Scientist: The target is a DUF7832 domain-containing protein from Gammaproteobacteria.

Target sequence: MKYDDASWHYGTDDFGELPEINGFTHTGTFVAWAMLNGLAGQLHTEEWSEEIDKLRARQLTPAEFFRNNCDGKFTDEDLNDVGNNFAVSFFEESYFGLYAEAADPNDEFENIYEIPSNWETYDKVAAEIDNAFKHWKKENL

Starting minibinder: MKNLSEEERKERKKEKRAEFVRSLVEGVLKEADPDEAREILDRLQKQFKDNEEVQEYIKKVKQ

A model of the two together, with the target as the first chain:
Amino acid sequence: MKYDDASWHYGTDDFGELPEINGFTHTGTFVAWAMLNGLAGQLHTEEWSEEIDKLRARQLTPAEFFRNNCDGKFTDEDLNDVGNNFAVSFFEESYFGLYAEAADPNDEFENIYEIPSNWETYDKVAAEIDNAFKHWKKENL
Amino acid sequence: MKNLSEEERKERKKEKRAEFVRSLVEGVLKEADPDEAREILDRLQKQFKDNEEVQEYIKKVKQ
């Protein structure tokens, strides 16, 4: 099961002259959040635990992690069982709207792909994912 | 500081979300296989159910 692919974003005319990495930001933010919150699948915990350590130390950005370690493809193999149950209910049903609102609360960017690919964006979005996850856990665990 | 009314700001957000959906759908139709494309279209309809422009666009794409 594939949740998203960065090539669906950076491969369009609407993306324009933006750096390719900007097509990885929104999904990379969710993936990084999942890695840092105990939802990483065995692929990441067994083969690439050092890369999660780099992410935790902020030695690379969420978008860079997603590009380098997932090849821009977010699938059910990236998450554990709890992570996939959450992603099916939240990522598929709510995340894109939540990302846009949290990452750009003052509506400063005309194009969602212009939102900066950095840890400030992550922190804004992660706070809202945290809230959604706490709510989801109460109803599902 | 923006001087838009609250209603005008909500409308701009709806327009920007519709633009995002159109861009994503264009990329999905170009890069994904037919089964993936159908599933993504269904997810976007659900996720943006309160956005009339998105609903109309995806309805046309599915024709």
């Amino acid at each position: 099961m594939k949740y998203d692919d960065a090539s669906w974003h950076y491969g369009t005319d609407d993306f324009g002259e933006l750096p390719e990495i900007n097509g990885f930001t929104h999904t990379g933010t969710f993936v990084a959040w999942a890695m840092l919150n105990g939802l990483a699948g065995q692929l990441h915990t067994e083969e690439w635990s050092e890369e999660i350590d780099k992410l935790r130390a902020r030695q690379l950005t969420p978008a860079e992690f997603f590009r380098n370690n997932c090849d821009g493809k977010f699938t059910d193999e990236d998450l554990n069982d709890v992570g996939n149950n959450f992603a099916v209910s939240f990522f598929e049903e709510s995340y894109f709207g939540l990302y846009a609102e949290a990452a750009d609360p003052n509506d400063e960017f005309e194009n969602i792909y212009e939102i900066p690919s950095n840890w400030e964006t992550y922190d804004k979005v992660a706070a809202e994912i945290d809230n959604a996850f706490k709510h989801w856990k109460k109803e599902n665990l | 500081m923006k001087n838009l009314s609250e209603e005008e700001r909500k409308e701009r957000k709806k327009e920007k979300r519709a633009e995002f959906v159109r861009s994503l759908v264009e990329g999905v139709l170009k890069e994904a296989d037919p089964d993936e494309a159908r599933e993504i279209l269904d997810r976007l309809q659900k996720q943006f159910k309160d956005n009339e422009e998105v609903q109309e666009y995806i309805k046309k794409v599915k024709q």

Colleague: All structures and effects of sequence changes here are inferred from computer predictions, not measured.

Scientist: The first candidate is R17E. In binder helix 1, R17 lies against the target's A100 and forms a salt bridge with E101. Which way, if any, would that move binding?

Colleague: Predicted binding stays put, so the starting design remains the running best. The glutamate rests on target F96, and both this bridge to E101 and binder K13's disappear. They seem dispensable here.

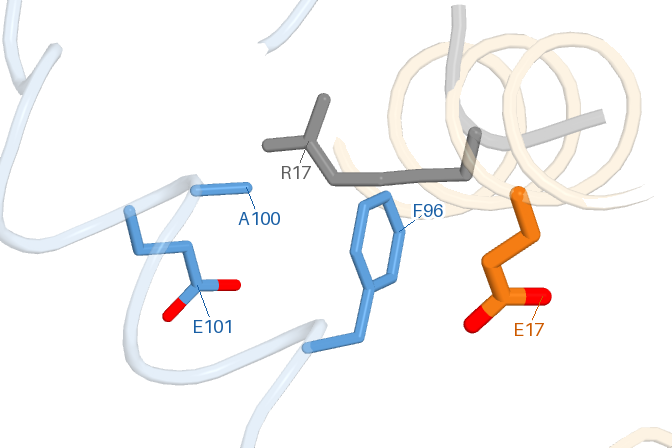
R17E near target F96, A100 and E101, with the old side chain gray, the new one orange and target residues blue. In every panel, a dashed line is a polar contact in that particular model; the text follows the consensus of the predictions, so the two can differ.

Scientist: Next come S23E and Q47G. Binder S23 touches target D14, while Q47, in helix 2, hydrogen-bonds to the target backbone at E92, Y95 and F96. What happens to the strength of the complex?

Colleague: It weakens in the prediction, with no reliable placement of the binder. Glycine cannot make those side-chain bonds, and glutamate may repel D14, but the effects can't be separated.

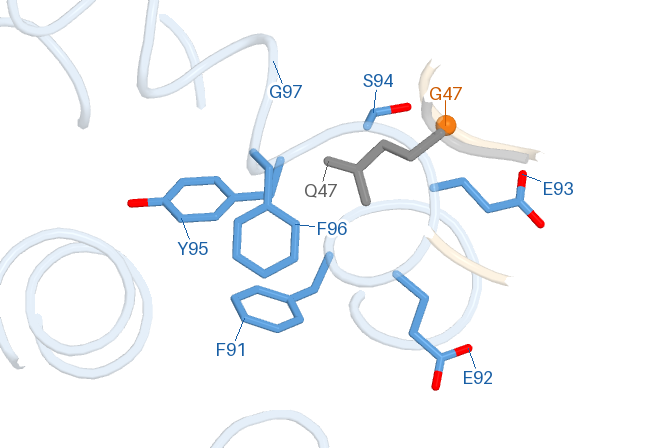
Q47G beside target residues F91 through G97.

Scientist: Binder F20, in helix 1, nestles among target H9, F96, I112 and Y113. Would F20V be an upgrade?

Colleague: No, a predicted downgrade, and the binding position becomes uncertain. Valine is probably too small to fill this largely aromatic pocket.

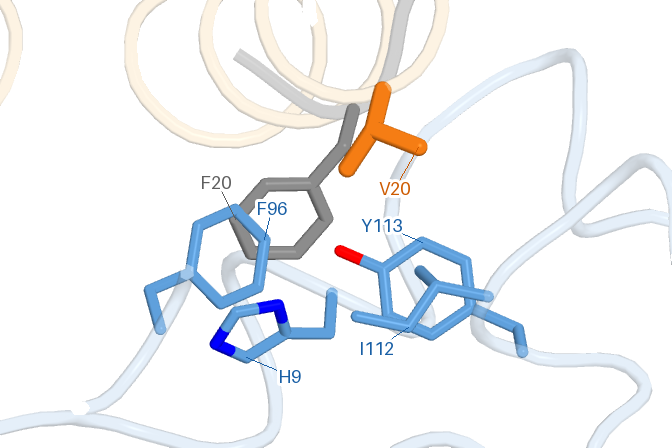
F20V among target H9, F96, I112 and Y113.

Scientist: Binder K16 pairs with target D107 and bonds to the backbone there and at F109; binder F48 grazes target F96. Where would K16N with F48Y take binding?

Colleague: Downward, by prediction, with no settled arrangement. Asparagine lacks lysine's reach and charge, and tyrosine adds a hydroxyl near a hydrophobic ring. Either could be responsible.

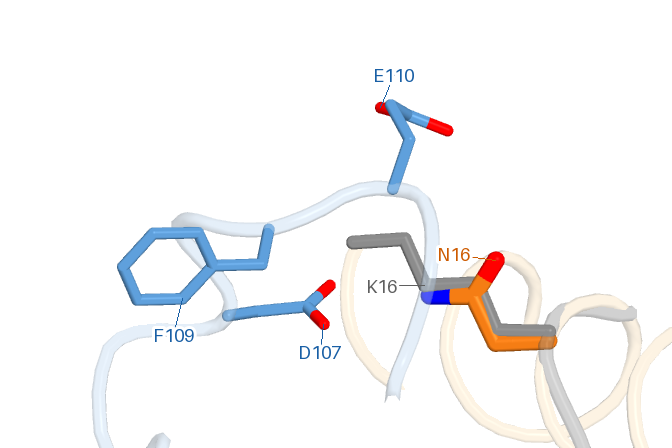
K16N overlaid on the earlier design's pose, with target D107, F109 and E110.

Scientist: What does L24M do to the complex? That helix 1 leucine sits against target W8 and H9.

Colleague: It greatly strengthens the modelled complex and becomes the running best. Methionine keeps both contacts and also reaches target F96, while binder Q47 gains a bond to the target's F91 backbone. The longer, flexible side chain likely fits better between the rings.

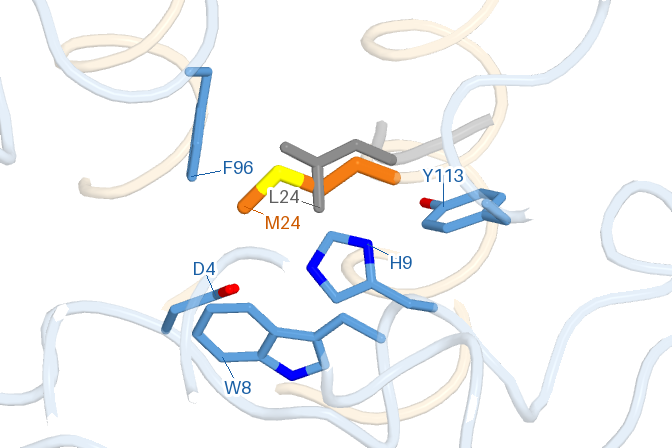
L24M with target D4, W8, H9, F96 and Y113.

Scientist: Suppose we add F20M and R43F. Binder F20 occupies its pocket, and R43, in helix 2, bonds to the target's K2 backbone and pairs with E92. An upgrade?

Colleague: No, a large predicted downgrade, without a dependable pose. The pocket loses a ring and E92 loses a charged partner, though their shares are unclear.

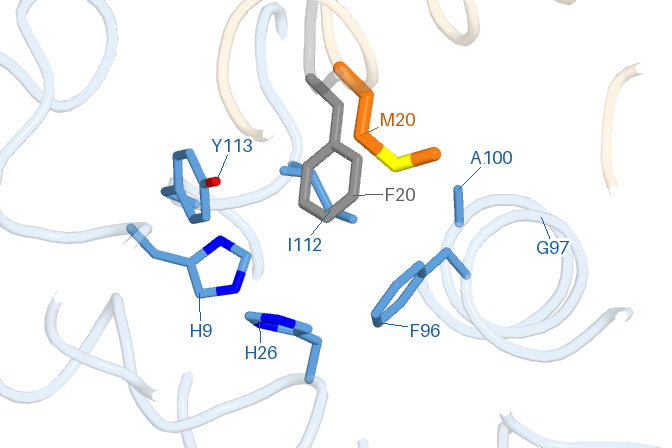
F20M amid target H9, H26, F96, I112 and Y113.

Scientist: How would F20I with K46N move binding? Besides the pocket residue, that replaces binder K46, which forms a salt bridge with target E93.

Colleague: Sharply downward in the prediction, and the binder finds no convincing position. Branched isoleucine may fit poorly where a flat ring sat, but the removed charge could also matter.

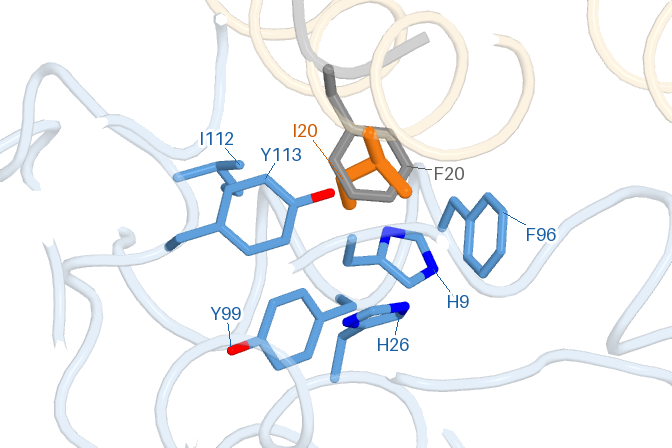
F20I surrounded by target H9, H26, F96, Y99, I112 and Y113.

Scientist: Now S23N and K30Q, both in helix 1. S23 only brushes the target around D14, and K30 bonds to the target's G11 backbone. What do they do to the complex?

Colleague: They strengthen it, as modelled, and join L24M in the running best. N23 hydrogen-bonds to target T12 and Y113 and to the backbone of H9 and F15, while Q30 hardly makes contact. Asparagine's amide, both donor and acceptor, plausibly explains the gain, although neither substitution appears alone.

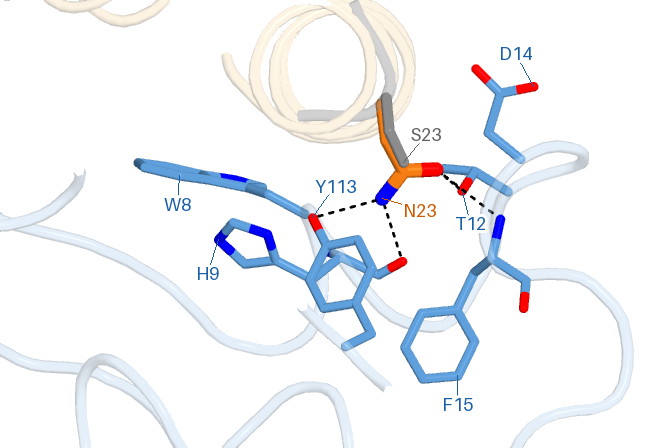
S23N with target W8, H9, T12, D14, F15 and Y113.

Scientist: Binder E19 skims target E110, and F20's pocket now includes target H26. Would E19F with F20M be an upgrade?

Colleague: No, a steep downgrade is predicted. F19 meets target N111. M20 touches F96, A100 and I112 but leaves H9, H26 and Y113, and binder N23 and Q47 lose some backbone bonds. The poorly filled pocket is a likely cause, though F19 may contribute.

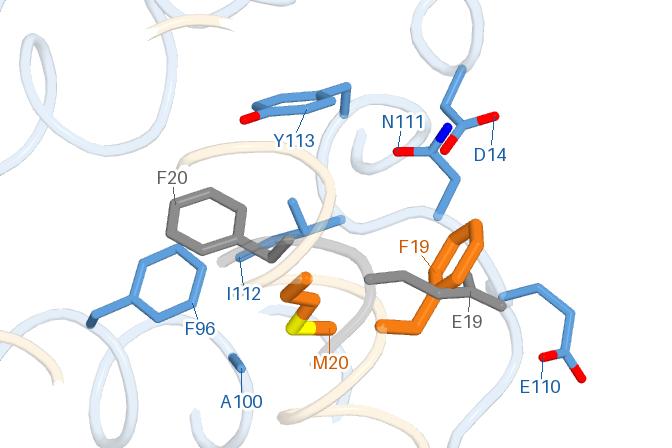
F20M and E19F near target F96, A100, E110, N111 and I112.

Scientist: In binder helix 2, I40 leans on target W8 and L44 on F96. Which way would I40V with L44W send binding?

Colleague: Far downward, in the prediction, with no trustworthy pose. Valine may leave a gap, tryptophan may crowd the interface, or both.

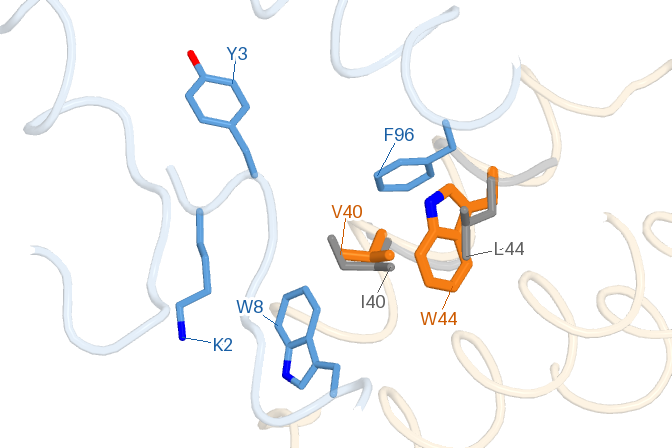
I40V and L44W overlaid on the earlier design's pose, with target K2, Y3, W8 and F96.

Scientist: Binder Q47 bonds to the target backbone at F91, E92, Y95 and F96. What does Q47H do to the complex?

Colleague: It severely weakens the predicted complex. Histidine touches E92 and bonds to E93, but that backbone network is gone. A rigid ring probably cannot place its polar atoms as glutamine's amide does.

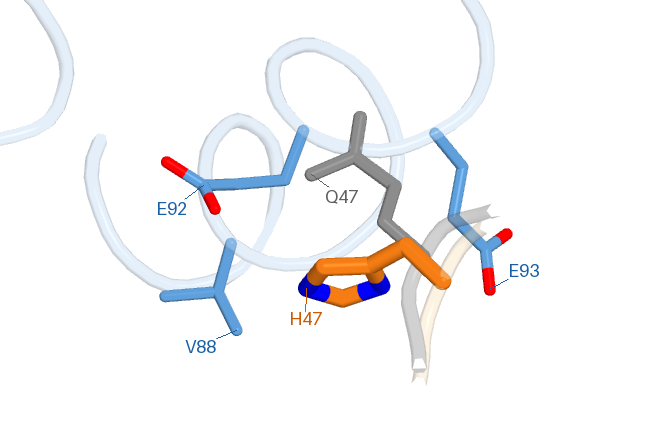
Q47H with target V88, E92 and E93, the old binder overlaid on the new pose.

Scientist: Binder Q30 only grazes target G11 and T12. Is Q30M an upgrade?

Colleague: More of a wash in the prediction, so Q30 stays. Methionine is just as loosely engaged, suggesting this edge position contributes little.

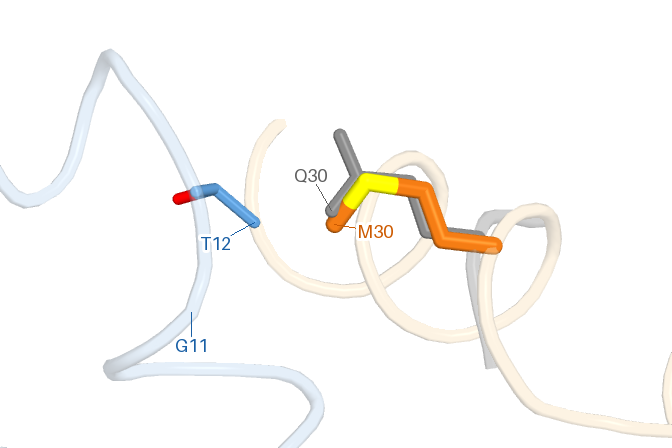
Q30M beside target G11 and T12.

Scientist: Where would R43N move binding, given binder R43's salt bridge with target E92 and its bond to the K2 backbone?

Colleague: Nowhere much, as predicted, and R43 stays. Asparagine gives up both but hydrogen-bonds to E92, and binder R12 gains a bridge to target E110. A neutral polar partner for E92 apparently suffices.

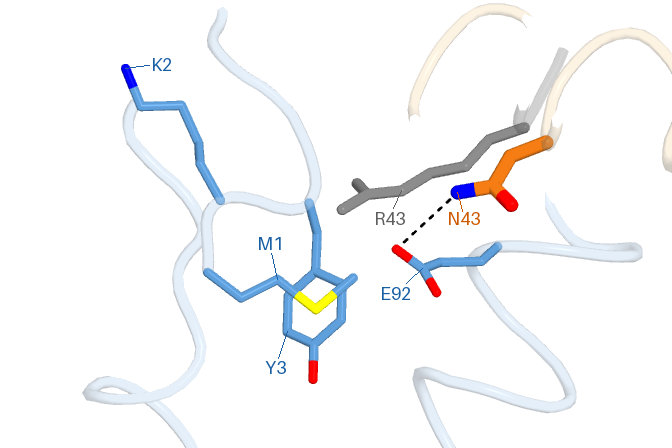
R43N with target M1, K2, Y3 and E92.

Scientist: What does Q47R do to the complex, putting arginine where the binder's glutamine grips the target backbone from F91 to F96?

Colleague: It greatly weakens the modelled complex. Arginine forms a salt bridge with E92, but keeps a backbone bond only to that residue, and binder M24 loses target F96. Even on this acidic surface, opposite charge seems a poor replacement for a well-fitted amide.

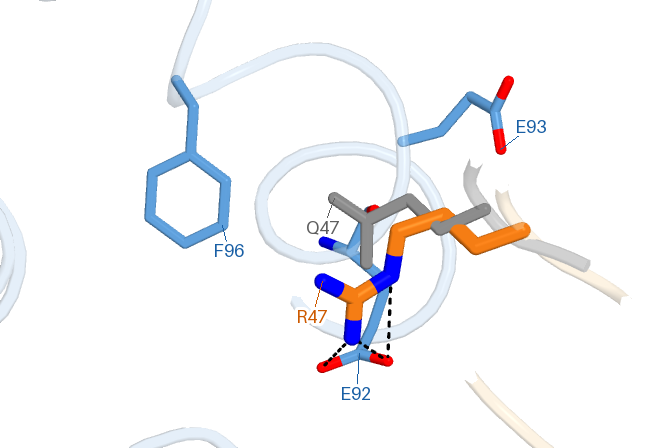
Q47R with target E92, E93 and F96, the old binder overlaid on the new pose.

Scientist: Suppose we combine M24Q and R43K. Binder M24 touches target W8, H9 and F96, and R43 engages K2 and E92. An upgrade?

Colleague: No, a major predicted downgrade. K43 keeps the E92 bridge, while Q24 bonds to target D4 and leaves W8 and F96. Since position 43 tolerates asparagine, lost hydrophobic packing at 24 is the likelier cause, though it isn't isolated.

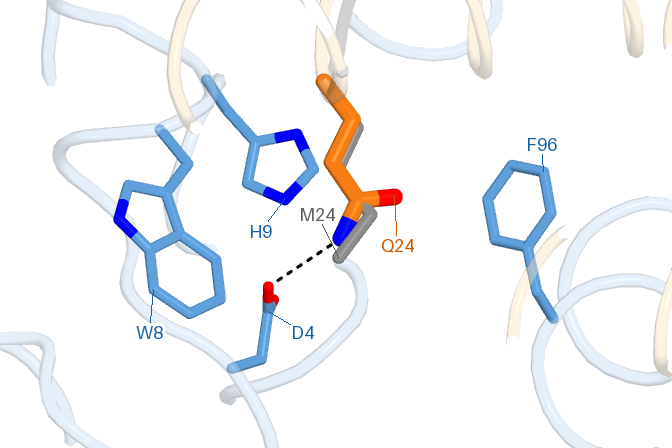
M24Q with target D4, W8, H9 and F96.

Scientist: In the running best, binder F48 in helix 2 rests against target F96. How would F48V move binding?

Colleague: Steeply downward, by prediction. Valine makes no consistent target contact, the binder shifts, and its K16 loses target F109 and E110. The larger ring probably helps hold the whole binder in position.

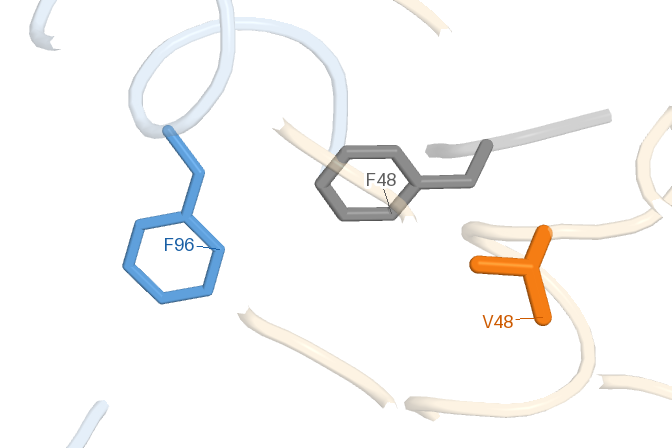
F48V beside target F96.

Scientist: Which design is best overall?

Colleague: The one carrying L24M, S23N and K30Q, with a confidently modelled interface and much better predicted binding than the start: MKNLSEEERKERKKEKRAEFVRNMVEGVLQEADPDEAREILDRLQKQFKDNEEVQEYIKKVKQ

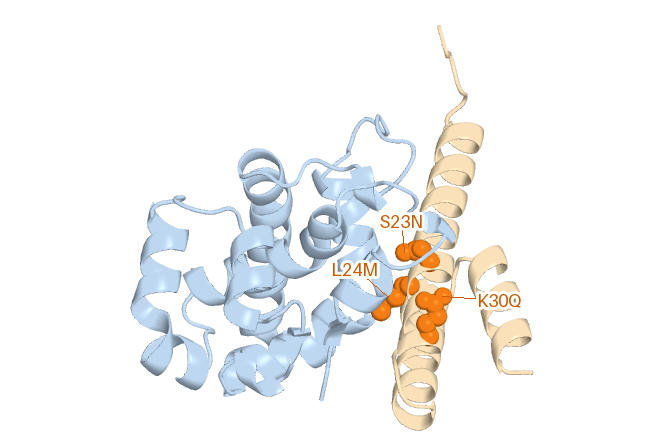
The final complex, with the target pale blue, the binder pale orange and side chains that differ from the start as orange spheres.

Scientist: So what does this target want from a binder?

Colleague: The predictions favor close hydrophobic packing around its W8, H9 and F96: phenylalanine at binder positions 20 and 48, and methionine at 24, with I40 and L44 alongside. They also favor amides that reach the target backbone, namely glutamine at 47 and probably asparagine at 23.

Charge seems less decisive. Binder positions 17, 30 and 43 each tolerate a different side chain, while the roles of K16 and K46 remain unresolved. The predictions argue against shrinking either phenylalanine, replacing Q47 even to gain a salt bridge, and, more tentatively, making position 24 polar or position 44 bulky.